# Substitutions at the interface of a nanobody and a UPF0235 protein

A proline in the proline-rich C-terminal loop of the bacterial UPF0235 protein ENI97_07725 lies at the centre of the site examined here. All three complementarity-determining regions (CDRs) of the starting nanobody meet at its ring. Nothing that follows rests on measurement: structures and outcomes alike are predictions.

Target sequence: MSANWYRWQDDTLTLWLRVQPKASRDEIIGPSDDGQRGMSLKIRITAPPVDGQANTQLIKFLAKSFGVAKSRVRIVAGDNGRHKQVRIHSPTRLPPTVPPAE

Starting nanobody: QVKLQESGGGLVQPGESLTLSCAVSVRDFSKYHLGWYRQAPGKQREMVASISSDGIGAYLDSVKGRFTVSRDNTKNTVKLQMNSLKPEDTAIYYCNAHYATIPRKKGYWGQGTQVTVSS

Folding the sequences together gives this model.
């Protein structure tokens, strides 16, 4: 069974995110319908969407949430938009919305 | 062997309710995140609801207020209460369990139960 908000390739987890900046707290909301993109993982980030601040906070938040150093979290597409593709190498924790590899 | 067994699906009319249940035969059930997914013909699988090992529920926007997920750590079950059902809720519903803190530990999926909402 496949989903389009996450994908595993060996120990690397790819996430397709929809990021809501300027939130009251950082949190993973869950899968959300993203139109023709399919499903994205909706995430709220406290930082404003200026000068890379949202990207910096997103990387910090994901590193903490998935239990890795920030260097293991990379934004690989969508750097300037709300729709981002992120890779996380060898996570040590998973949220309920992201199952492990099958 | 780990088994996830869904029950409670069926044919109902719009506006009616169903309760899905999933029995999960793992040790240390309380350490698992649990979820309900659905897939309609010709559509991609979508997560409907999840409940963390700590008991925190989350929902797909289109089911918020109508669906409620719950878990019982003494009976090793997760339930999905589905109220005010609509034809667009028609799908095969699957339960899922995965370990919260060991991502390489295999997750588990049920075989699914059909929910059909028709006028």
């Amino acid at each position: 069974m496949s989903a389009n908000w996450y994908r595993w390739q060996d120990d690397t987890l790819t996430l397709w995110l929809r990021v809501q900046p300027k939130a009251s707290r950082d949190e993973i909301i869950g899968p959300s319908d993203d139109g023709q993109r399919g499903m994205s993982l909706k995430i709220r980030i406290t930082a404003p969407p200026v000068d890379g601040q949202a990207n910096t906070q997103l990387i910090k938040f994901l590193a903490k949430s998935f239990g890795v150093a920030k260097s293991r979290v990379r934004i690989v597409a969508g750097d300037n938009g709300r729709h981002k593709q992120v890779r996380i190498h060898s996570p040590t924790r998973l949220p309920p919305t992201v199952p492990p590899a099958e | 062997q780990v088994k996830l067994q869904e029950s409670g699906g069926g044919l109902v009319q719009p506006g009616e309710s169903l309760t899905l249940s999933c029995a999960v035969s793992v040790r240390d059930f309380s350490k698992y995140h649990l979820g309900w997914y659905r897939q309609a013909p010709g559509k991609q699988r979508e997560m409907v609801a999840s409940i963390s090992s700590d008991g925190i529920g989350a929902y797909l926007d289109s089911v918020k207020g109508r669906f409620t997920v719950s878990r019982d750590n003494t009976k090793n079950t997760v339930k999905l209460q589905m109220n005010s059902l609509k034809p667009e809720d028609t799908a095969i519903y699957y339960c899922n369990a995965h370990y919260a803190t060991i991502p390489r530990k295999k997750g588990y999926w049920g075989q699914g139960t059909q929910v059909t909402v028709s006028s």

Residues are numbered sequentially along each chain, without an antibody numbering scheme. The central proline is target Pro96, initially contacted by binder His33, Ser50 and His98, while framework Met47 rests against target Trp5, Pro31 and Thr97. Each mutant is made from the working design, the best one so far, and compared with it.

## CDR3 and CDR1 along the proline-rich loop

Computed against the starting design, the CDR3 pair H98F and I102V is positive for binding. Binder Phe98 gives up the histidine's hydrogen bonds to the backbone of target Pro95 and Val98, but keeps its packing with Leu94, Pro96, Pro99 and Pro100 and extends it to Val98. Where binder Ile102 only grazes target Thr92, Val102 forms a backbone hydrogen bond with it and lies against Thr92, Arg93 and Leu94. A nonpolar ring and a shorter branched side chain plausibly fit this loop better, although neither can be credited alone. Both enter the working design.

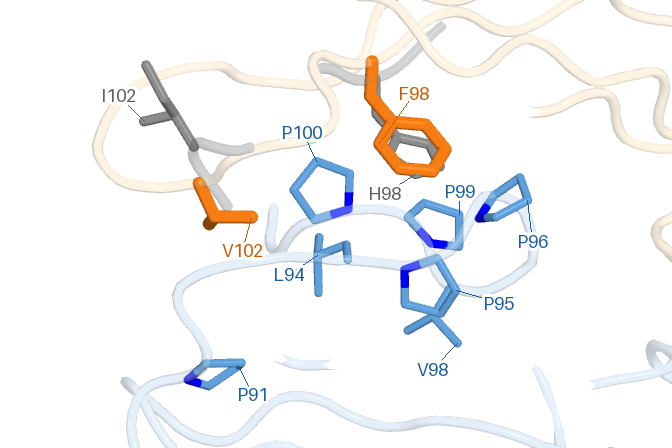
H98F and I102V beside target Leu94, Pro96, Val98, Pro99 and Pro100, with old side chains in gray, new ones in orange and target residues in blue. Here and below, any dashes link polar atoms that lie close in one sampled model; the text goes by what most predictions agree on, which may be fewer bonds.

After A100Y, the binder likely binds far more loosely. Ala100 in CDR3 shares a backbone hydrogen bond with target Leu94, whereas the tyrosine mutant cannot be placed reliably on the target. The aromatic ring may be too bulky where the main chains approach each other, and alanine stays.

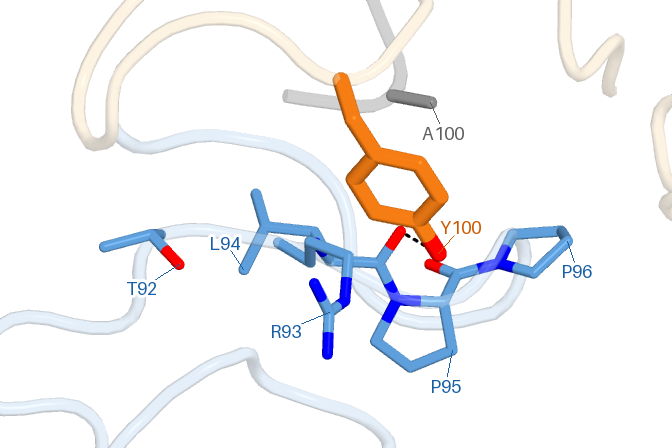
A100Y beside the target stretch from Thr92 to Pro96.

In the F98W mutant, the predicted interaction with the target is weakened. Binder Trp98 still meets target Pro96, Pro99 and Pro100 but loses Leu94 and Val98, and a new hydrogen bond from binder Ser50 to the Pro96 backbone does not make up the difference. The larger indole apparently fits this nonpolar stretch less well, so Phe98 is retained.

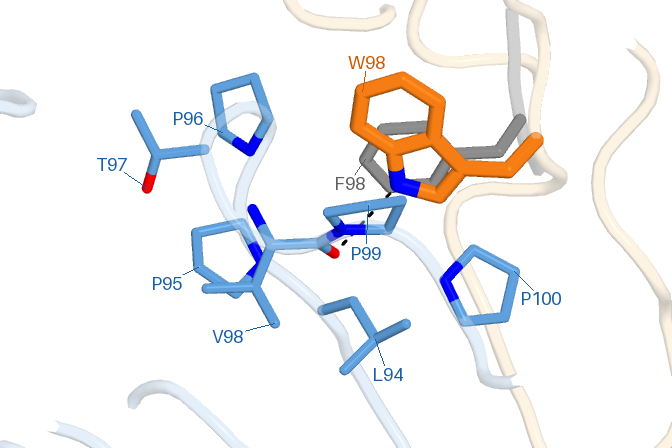
F98W with the target loop from Leu94 to Pro100.

Under H33L, the predicted affinity moves sharply downward. In CDR1, His33 hydrogen-bonds to the backbone of target Leu94 and rests against Pro95 and Pro96; with leucine, no dependable binding arrangement emerges. A leucine side chain cannot form that bond, which suggests that the target backbone needs a polar partner here. The substitution is discarded.

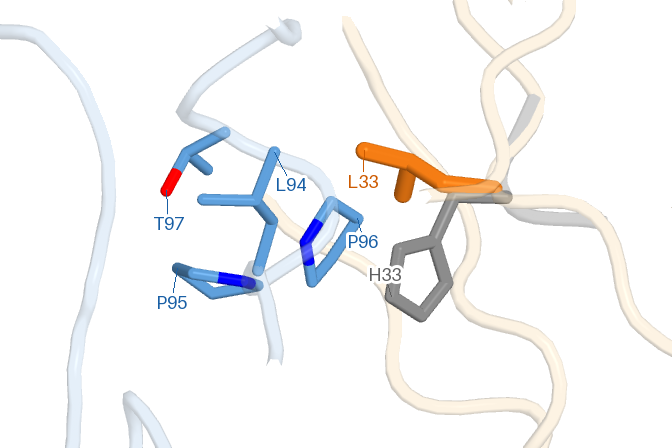
H33L, laid onto the earlier design's pose, with target Leu94, Pro95, Pro96 and Thr97.

## The end of CDR3 and the start of CDR2

Set against the working design, G107Q is computed to favor binding. Gly107, late in CDR3, hardly reaches target Pro100, whereas glutamine lies along Pro99 and Pro100 and hydrogen-bonds to the Pro100 backbone. Its methylene groups and amide seem suited to proline rings and an exposed carbonyl, respectively.

Further away, binder Tyr59 and Asp61 gain backbone hydrogen bonds with target strand residues Ile29 and Pro31, and binder Leu60 settles against Pro31, while Phe98 loses its contact with target Val98. Part of the gain may therefore come from a shift in how the whole nanobody sits. Gln107 is carried forward.

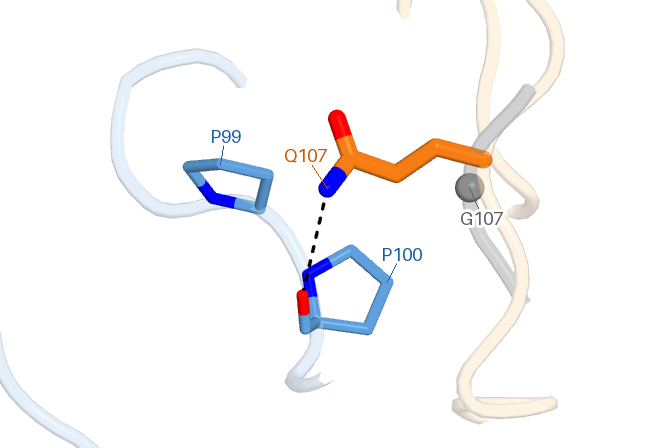
G107Q next to target Pro99 and Pro100.

After I51L, the binder likely holds the target more loosely. This CDR2 position only brushes target Pro96 with either side chain, so its own contacts do not explain the result. A salt bridge between binder Asp61 and target Lys42 disappears, perhaps as an indirect effect of altered packing within the nanobody. Ile51 stays.

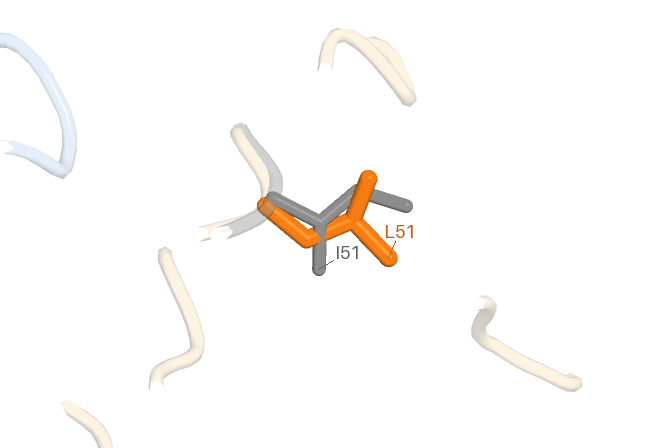
I51L, with no target residue near enough to be drawn.

In the S50G mutant, the modelled interaction is strengthened. Removing this CDR2 side chain reduces its contact with target Pro96 to a marginal one, while binder Val102 recovers packing against target Leu94. One reading is that the extra room lets the target loop settle more favorably against CDR3. Gly50 joins the working design.

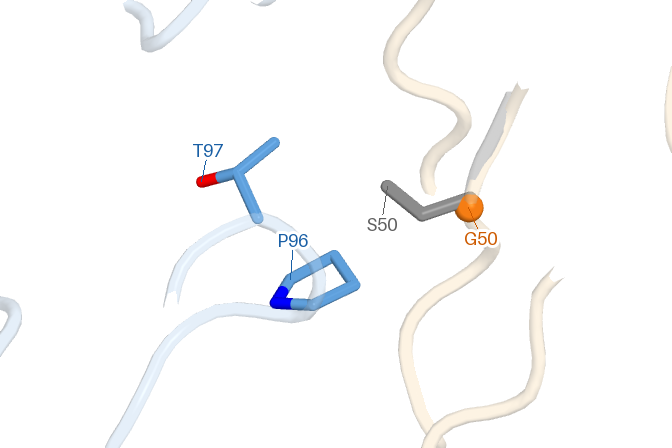
S50G beside target Pro96 and Thr97.

## The centre of the loop and its flanks

Under F98H with V102G, the expected affinity falls steeply. Binder His98 hydrogen-bonds to the backbone of target Pro95 but loses Leu94 and Val98, and Gly102 gives up both the backbone bond to target Thr92 and the valine's packing. Binder Lys64 and Gln107 also release target Ile29 and Pro99, respectively, although binder Thr101 gains contact with target Arg93. Reduced cover over Leu94 and a more flexible CDR3 could both contribute. Neither substitution is kept.

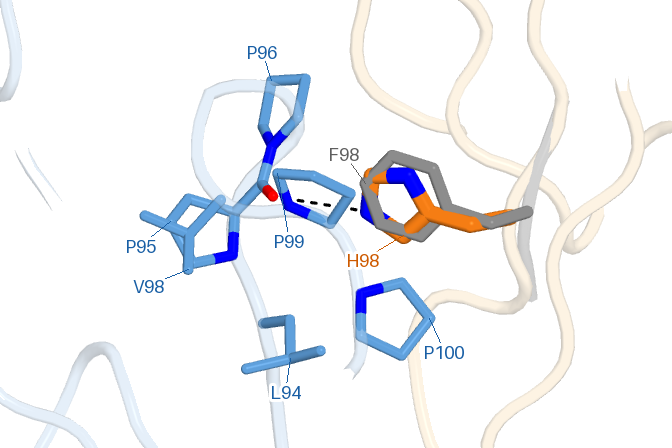
F98H among target Leu94, Pro95, Pro96, Val98, Pro99 and Pro100.

Computed against the working design, K105R is flat for binding. Arginine at this CDR3 position forms a salt bridge with target Asp11, just as lysine does. The larger cationic group appears to add nothing, and Lys105 remains.

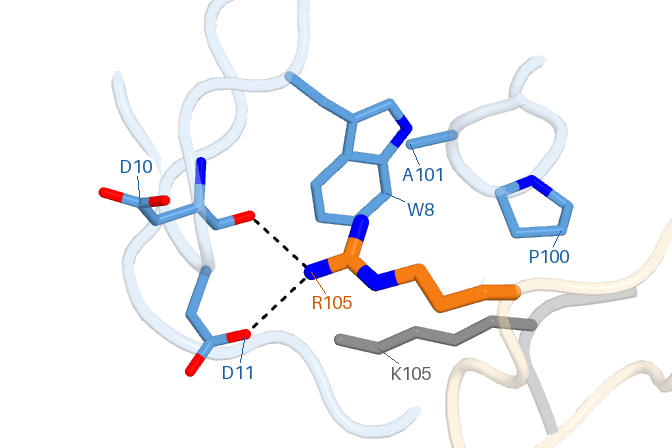
K105R near target Trp8, Asp10, Asp11 and Pro100.

After H33N and F98H together, the binder likely binds about as before. Binder Asn33 hydrogen-bonds to the backbone of target Leu94 and Pro95 and still touches Pro96, while His98 retains only target Pro99 and Pro100. Elsewhere, binder Met47 reaches target Pro96 and binder Asp61 bonds to target Ser32, but Gln107 loses its hydrogen bond to Pro100. Asparagine seems able to fill the polar role of His33 and may offset the reduced packing at position 98, though the effects are not separated. The pair is not adopted.

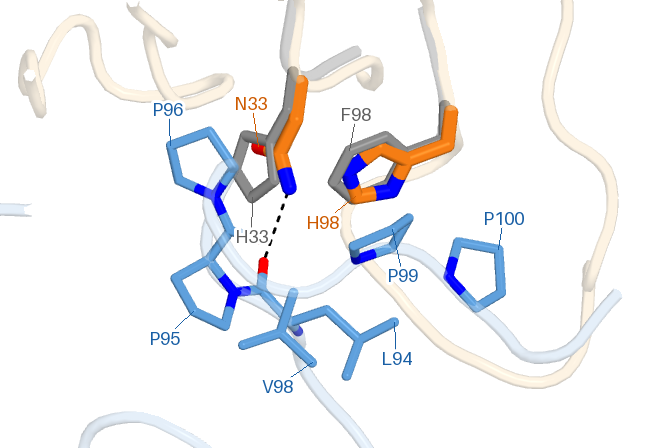
H33N and F98H with target Leu94, Pro95, Pro96, Pro99 and Pro100.

In the mutant combining F98A and V102F, the predicted interaction is greatly weakened. Alanine removes the ring that spans target Leu94 to Pro100, and phenylalanine adds bulk where binder Val102 fits against target Thr92 and Leu94. The resulting complex is too uncertain to interpret, so the cause could be a cavity, crowding or both. The working design stands.

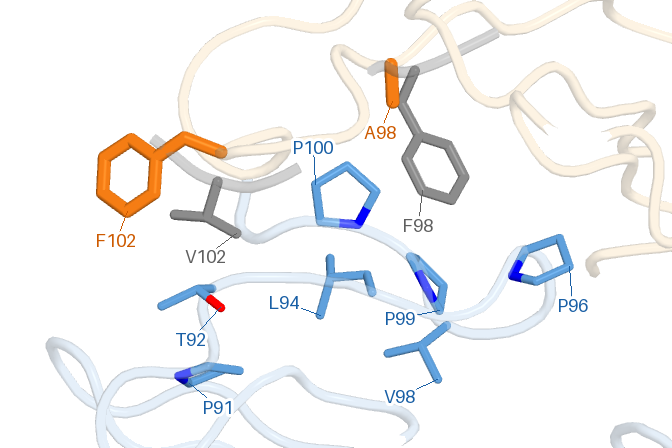
F98A and V102F beside target Thr92, Leu94, Pro96, Val98 and Pro100.

Under A58Q, the predicted affinity hardly moves. Ala58 in CDR2 only skims the target, whereas glutamine reaches target Ile28, Pro96 and Thr97 and hydrogen-bonds to the threonine. Binder Lys105 meanwhile loses its salt bridge with target Asp11, and Gln107 its hydrogen bond to target Pro100. Gains on one flank may cancel losses on the other, and alanine is retained.

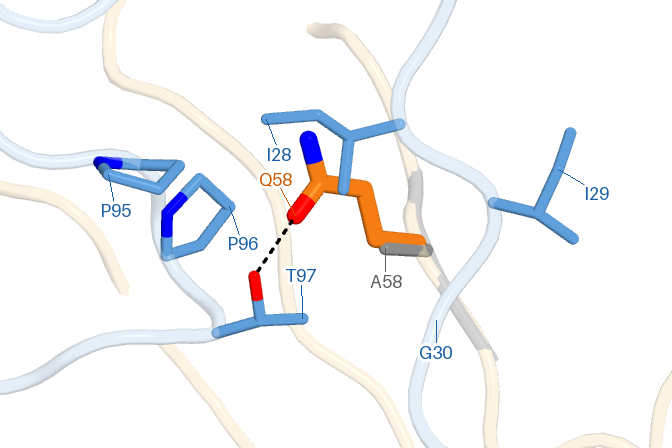
A58Q with target Ile28, Ile29, Gly30, Pro96 and Thr97.

Compared with the working design, K105V with K106I is computed to be negative for binding. Binder Val105 trades the salt bridge with target Asp11 for packing against target Pro100. Binder Lys106 scarcely meets that proline, Ile106 finds no lasting partner, and Gln107 loses contact with target Pro99. Adjacent hydrophobic, beta-branched residues may suit this edge of CDR3 poorly, and both lysines stay.

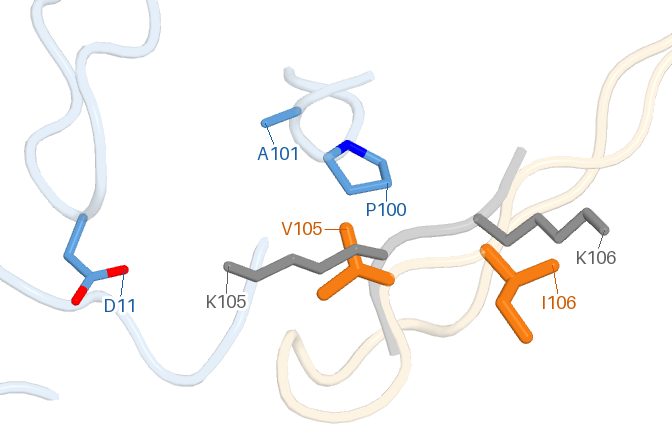
K105V and K106I near target Asp11, Pro100 and Ala101.

## Binder positions facing Leu94 and Pro96

After A100E, the binder likely binds much as it does with alanine. Glu100 preserves the backbone hydrogen bond to target Leu94 and adds no contact. Because that bond involves only main-chain atoms, a flexible side chain can presumably turn toward solvent without disturbing it. Ala100 is kept.

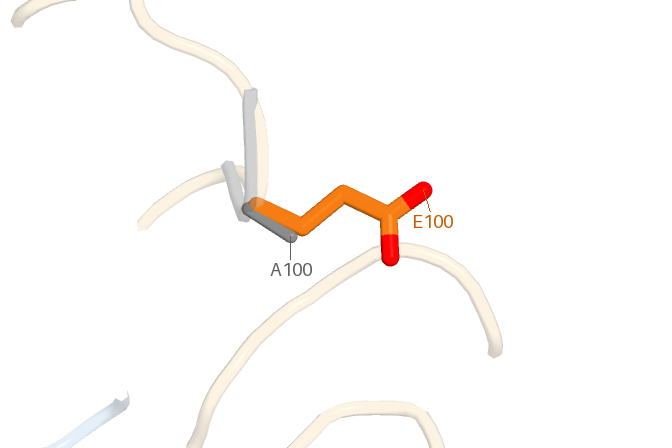
A100E, with no target residue close enough to appear.

In the mutant carrying S52F and A100Y, the modelled interaction is severely weakened. Binder Ser52 in CDR2 ordinarily touches target Pro96 and Ala100 bonds to target Leu94, but with both aromatic rings present no trustworthy complex is obtained. A100Y alone already causes a large predicted loss, so this result says little about Phe52. Both substitutions are dropped.

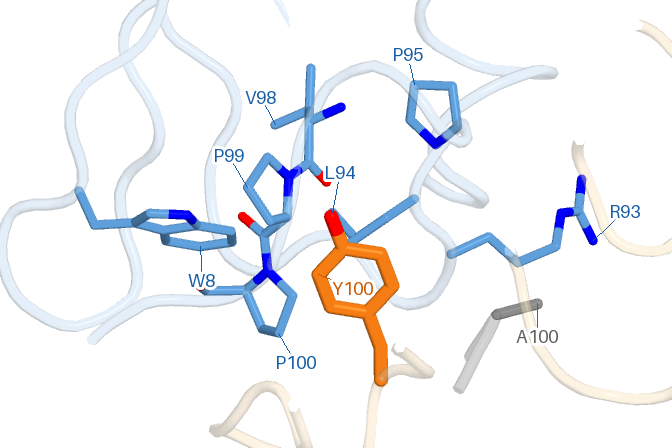
A100Y, laid onto the earlier design's pose, near target Trp8, Arg93, Leu94, Pro95 and Val98.

Under S52R, the expected affinity moves downward. Arginine contacts target Pro96 as serine does, so the contacts leave the loss unexplained. A long, charged side chain may be costly beside a proline that offers no countercharge. Ser52 remains.

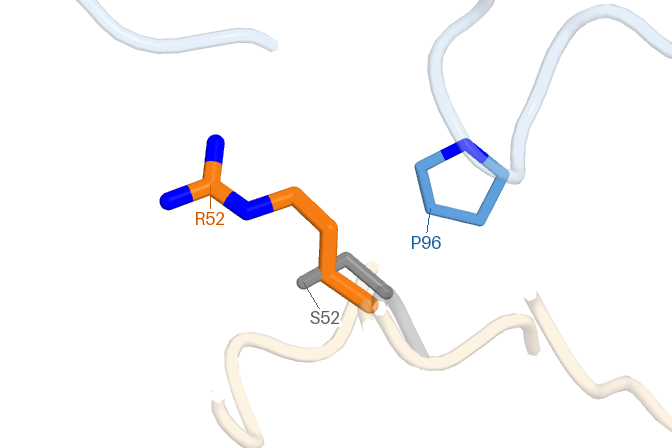
S52R beside target Pro96.

Computed against the working design, A100P is neutral for binding. The binder's new proline keeps the backbone hydrogen bond with target Leu94, presumably through its carbonyl, since proline has no amide hydrogen to donate. Binder Val102 loses its packing against Leu94 at little apparent cost. The substitution is not carried forward.

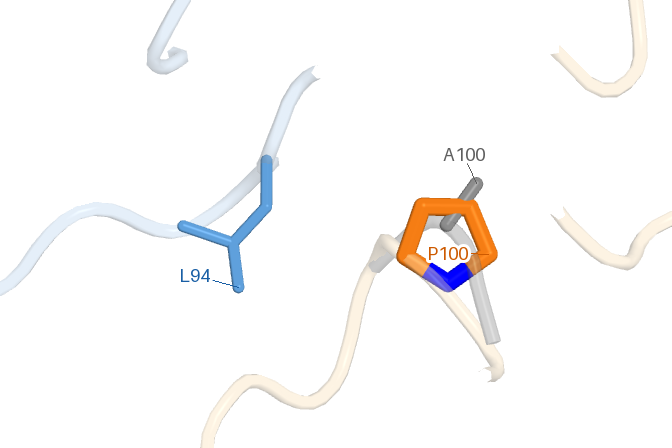
A100P next to target Leu94.

After G50I and F98G, the binder likely binds much more loosely. Isoleucine introduces bulk where Gly50 leaves room beside target Pro96, and glycine removes the Phe98 ring from that proline and its nonpolar neighbours. The mutant has no well-defined position on the target, and either change could be responsible. Neither is retained.

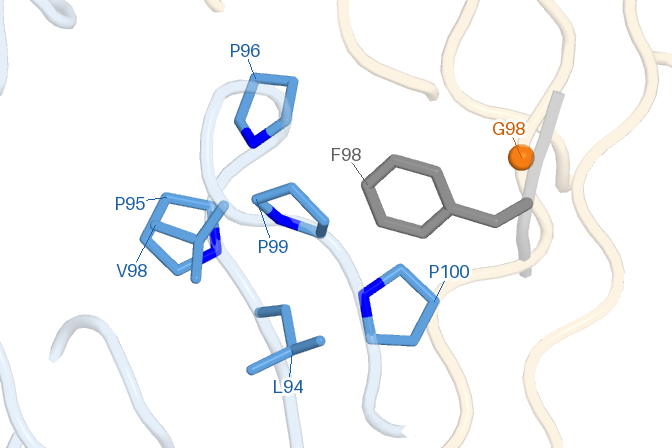
F98G with target Leu94, Pro96, Val98, Pro99 and Pro100.

## The CDR3 edge near Asp11

In the K105S mutant, the predicted interaction is essentially preserved. Binder Ser105 loses the salt bridge with target Asp11 and touches target Pro100 instead. The bridge therefore seems dispensable, and its loss alone is unlikely to explain the result for K105V with K106I. The working design keeps lysine.

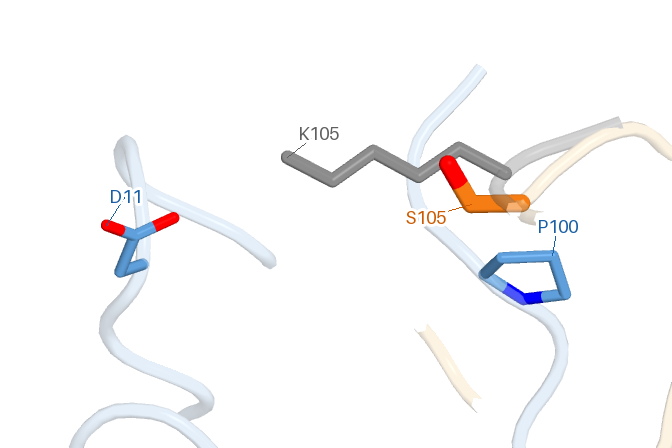
K105S near target Asp11 and Pro100.

## The interface as a whole

The best design overall carries S50G, H98F, I102V and G107Q. It is predicted to bind far better than the starting nanobody, and its interface is modelled with confidence.

Final nanobody: QVKLQESGGGLVQPGESLTLSCAVSVRDFSKYHLGWYRQAPGKQREMVAGISSDGIGAYLDSVKGRFTVSRDNTKNTVKLQMNSLKPEDTAIYYCNAFYATVPRKKQYWGQGTQVTVSS

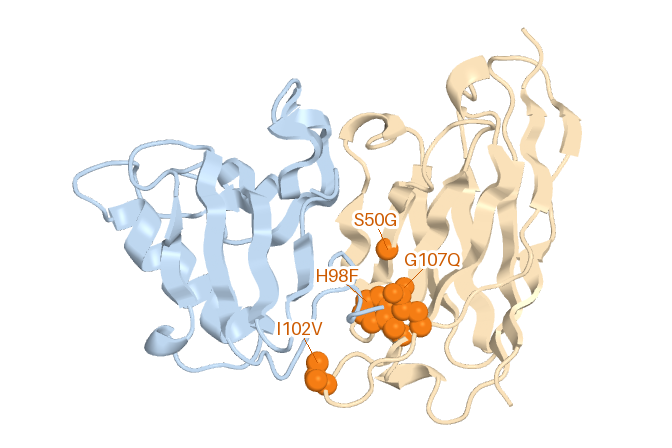
The whole final complex, with the target in pale blue, the binder in pale orange and side chains that differ from the start as orange spheres.

The predictions favor a binder that covers the nonpolar side chains of the target loop from Thr92 to Pro100 while hydrogen-bonding to its backbone. Binder position 33 suits a polar side chain, either histidine or, in the one pairing examined, asparagine. Phenylalanine at 98 together with valine at 102 supplies packing, glutamine at 107 reaches target Pro99 and Pro100, and glycine at 50 and serine at 52 keep bulk away from target Pro96. Binder position 100 contributes through its backbone and accepts alanine, glutamate or proline. Binder Tyr59 to Asp61 add a second patch against target Ile29 and Pro31, while positive charge at binder position 105 appears optional.

The same predictions disfavor leucine at binder positions 33 and 51, arginine at 52, tryptophan at 98, tyrosine at 100, and the valine and isoleucine pair at 105 and 106. They also weigh strongly against giving up Phe98 while either replacing Val102 with a much smaller or larger residue or filling the space at position 50.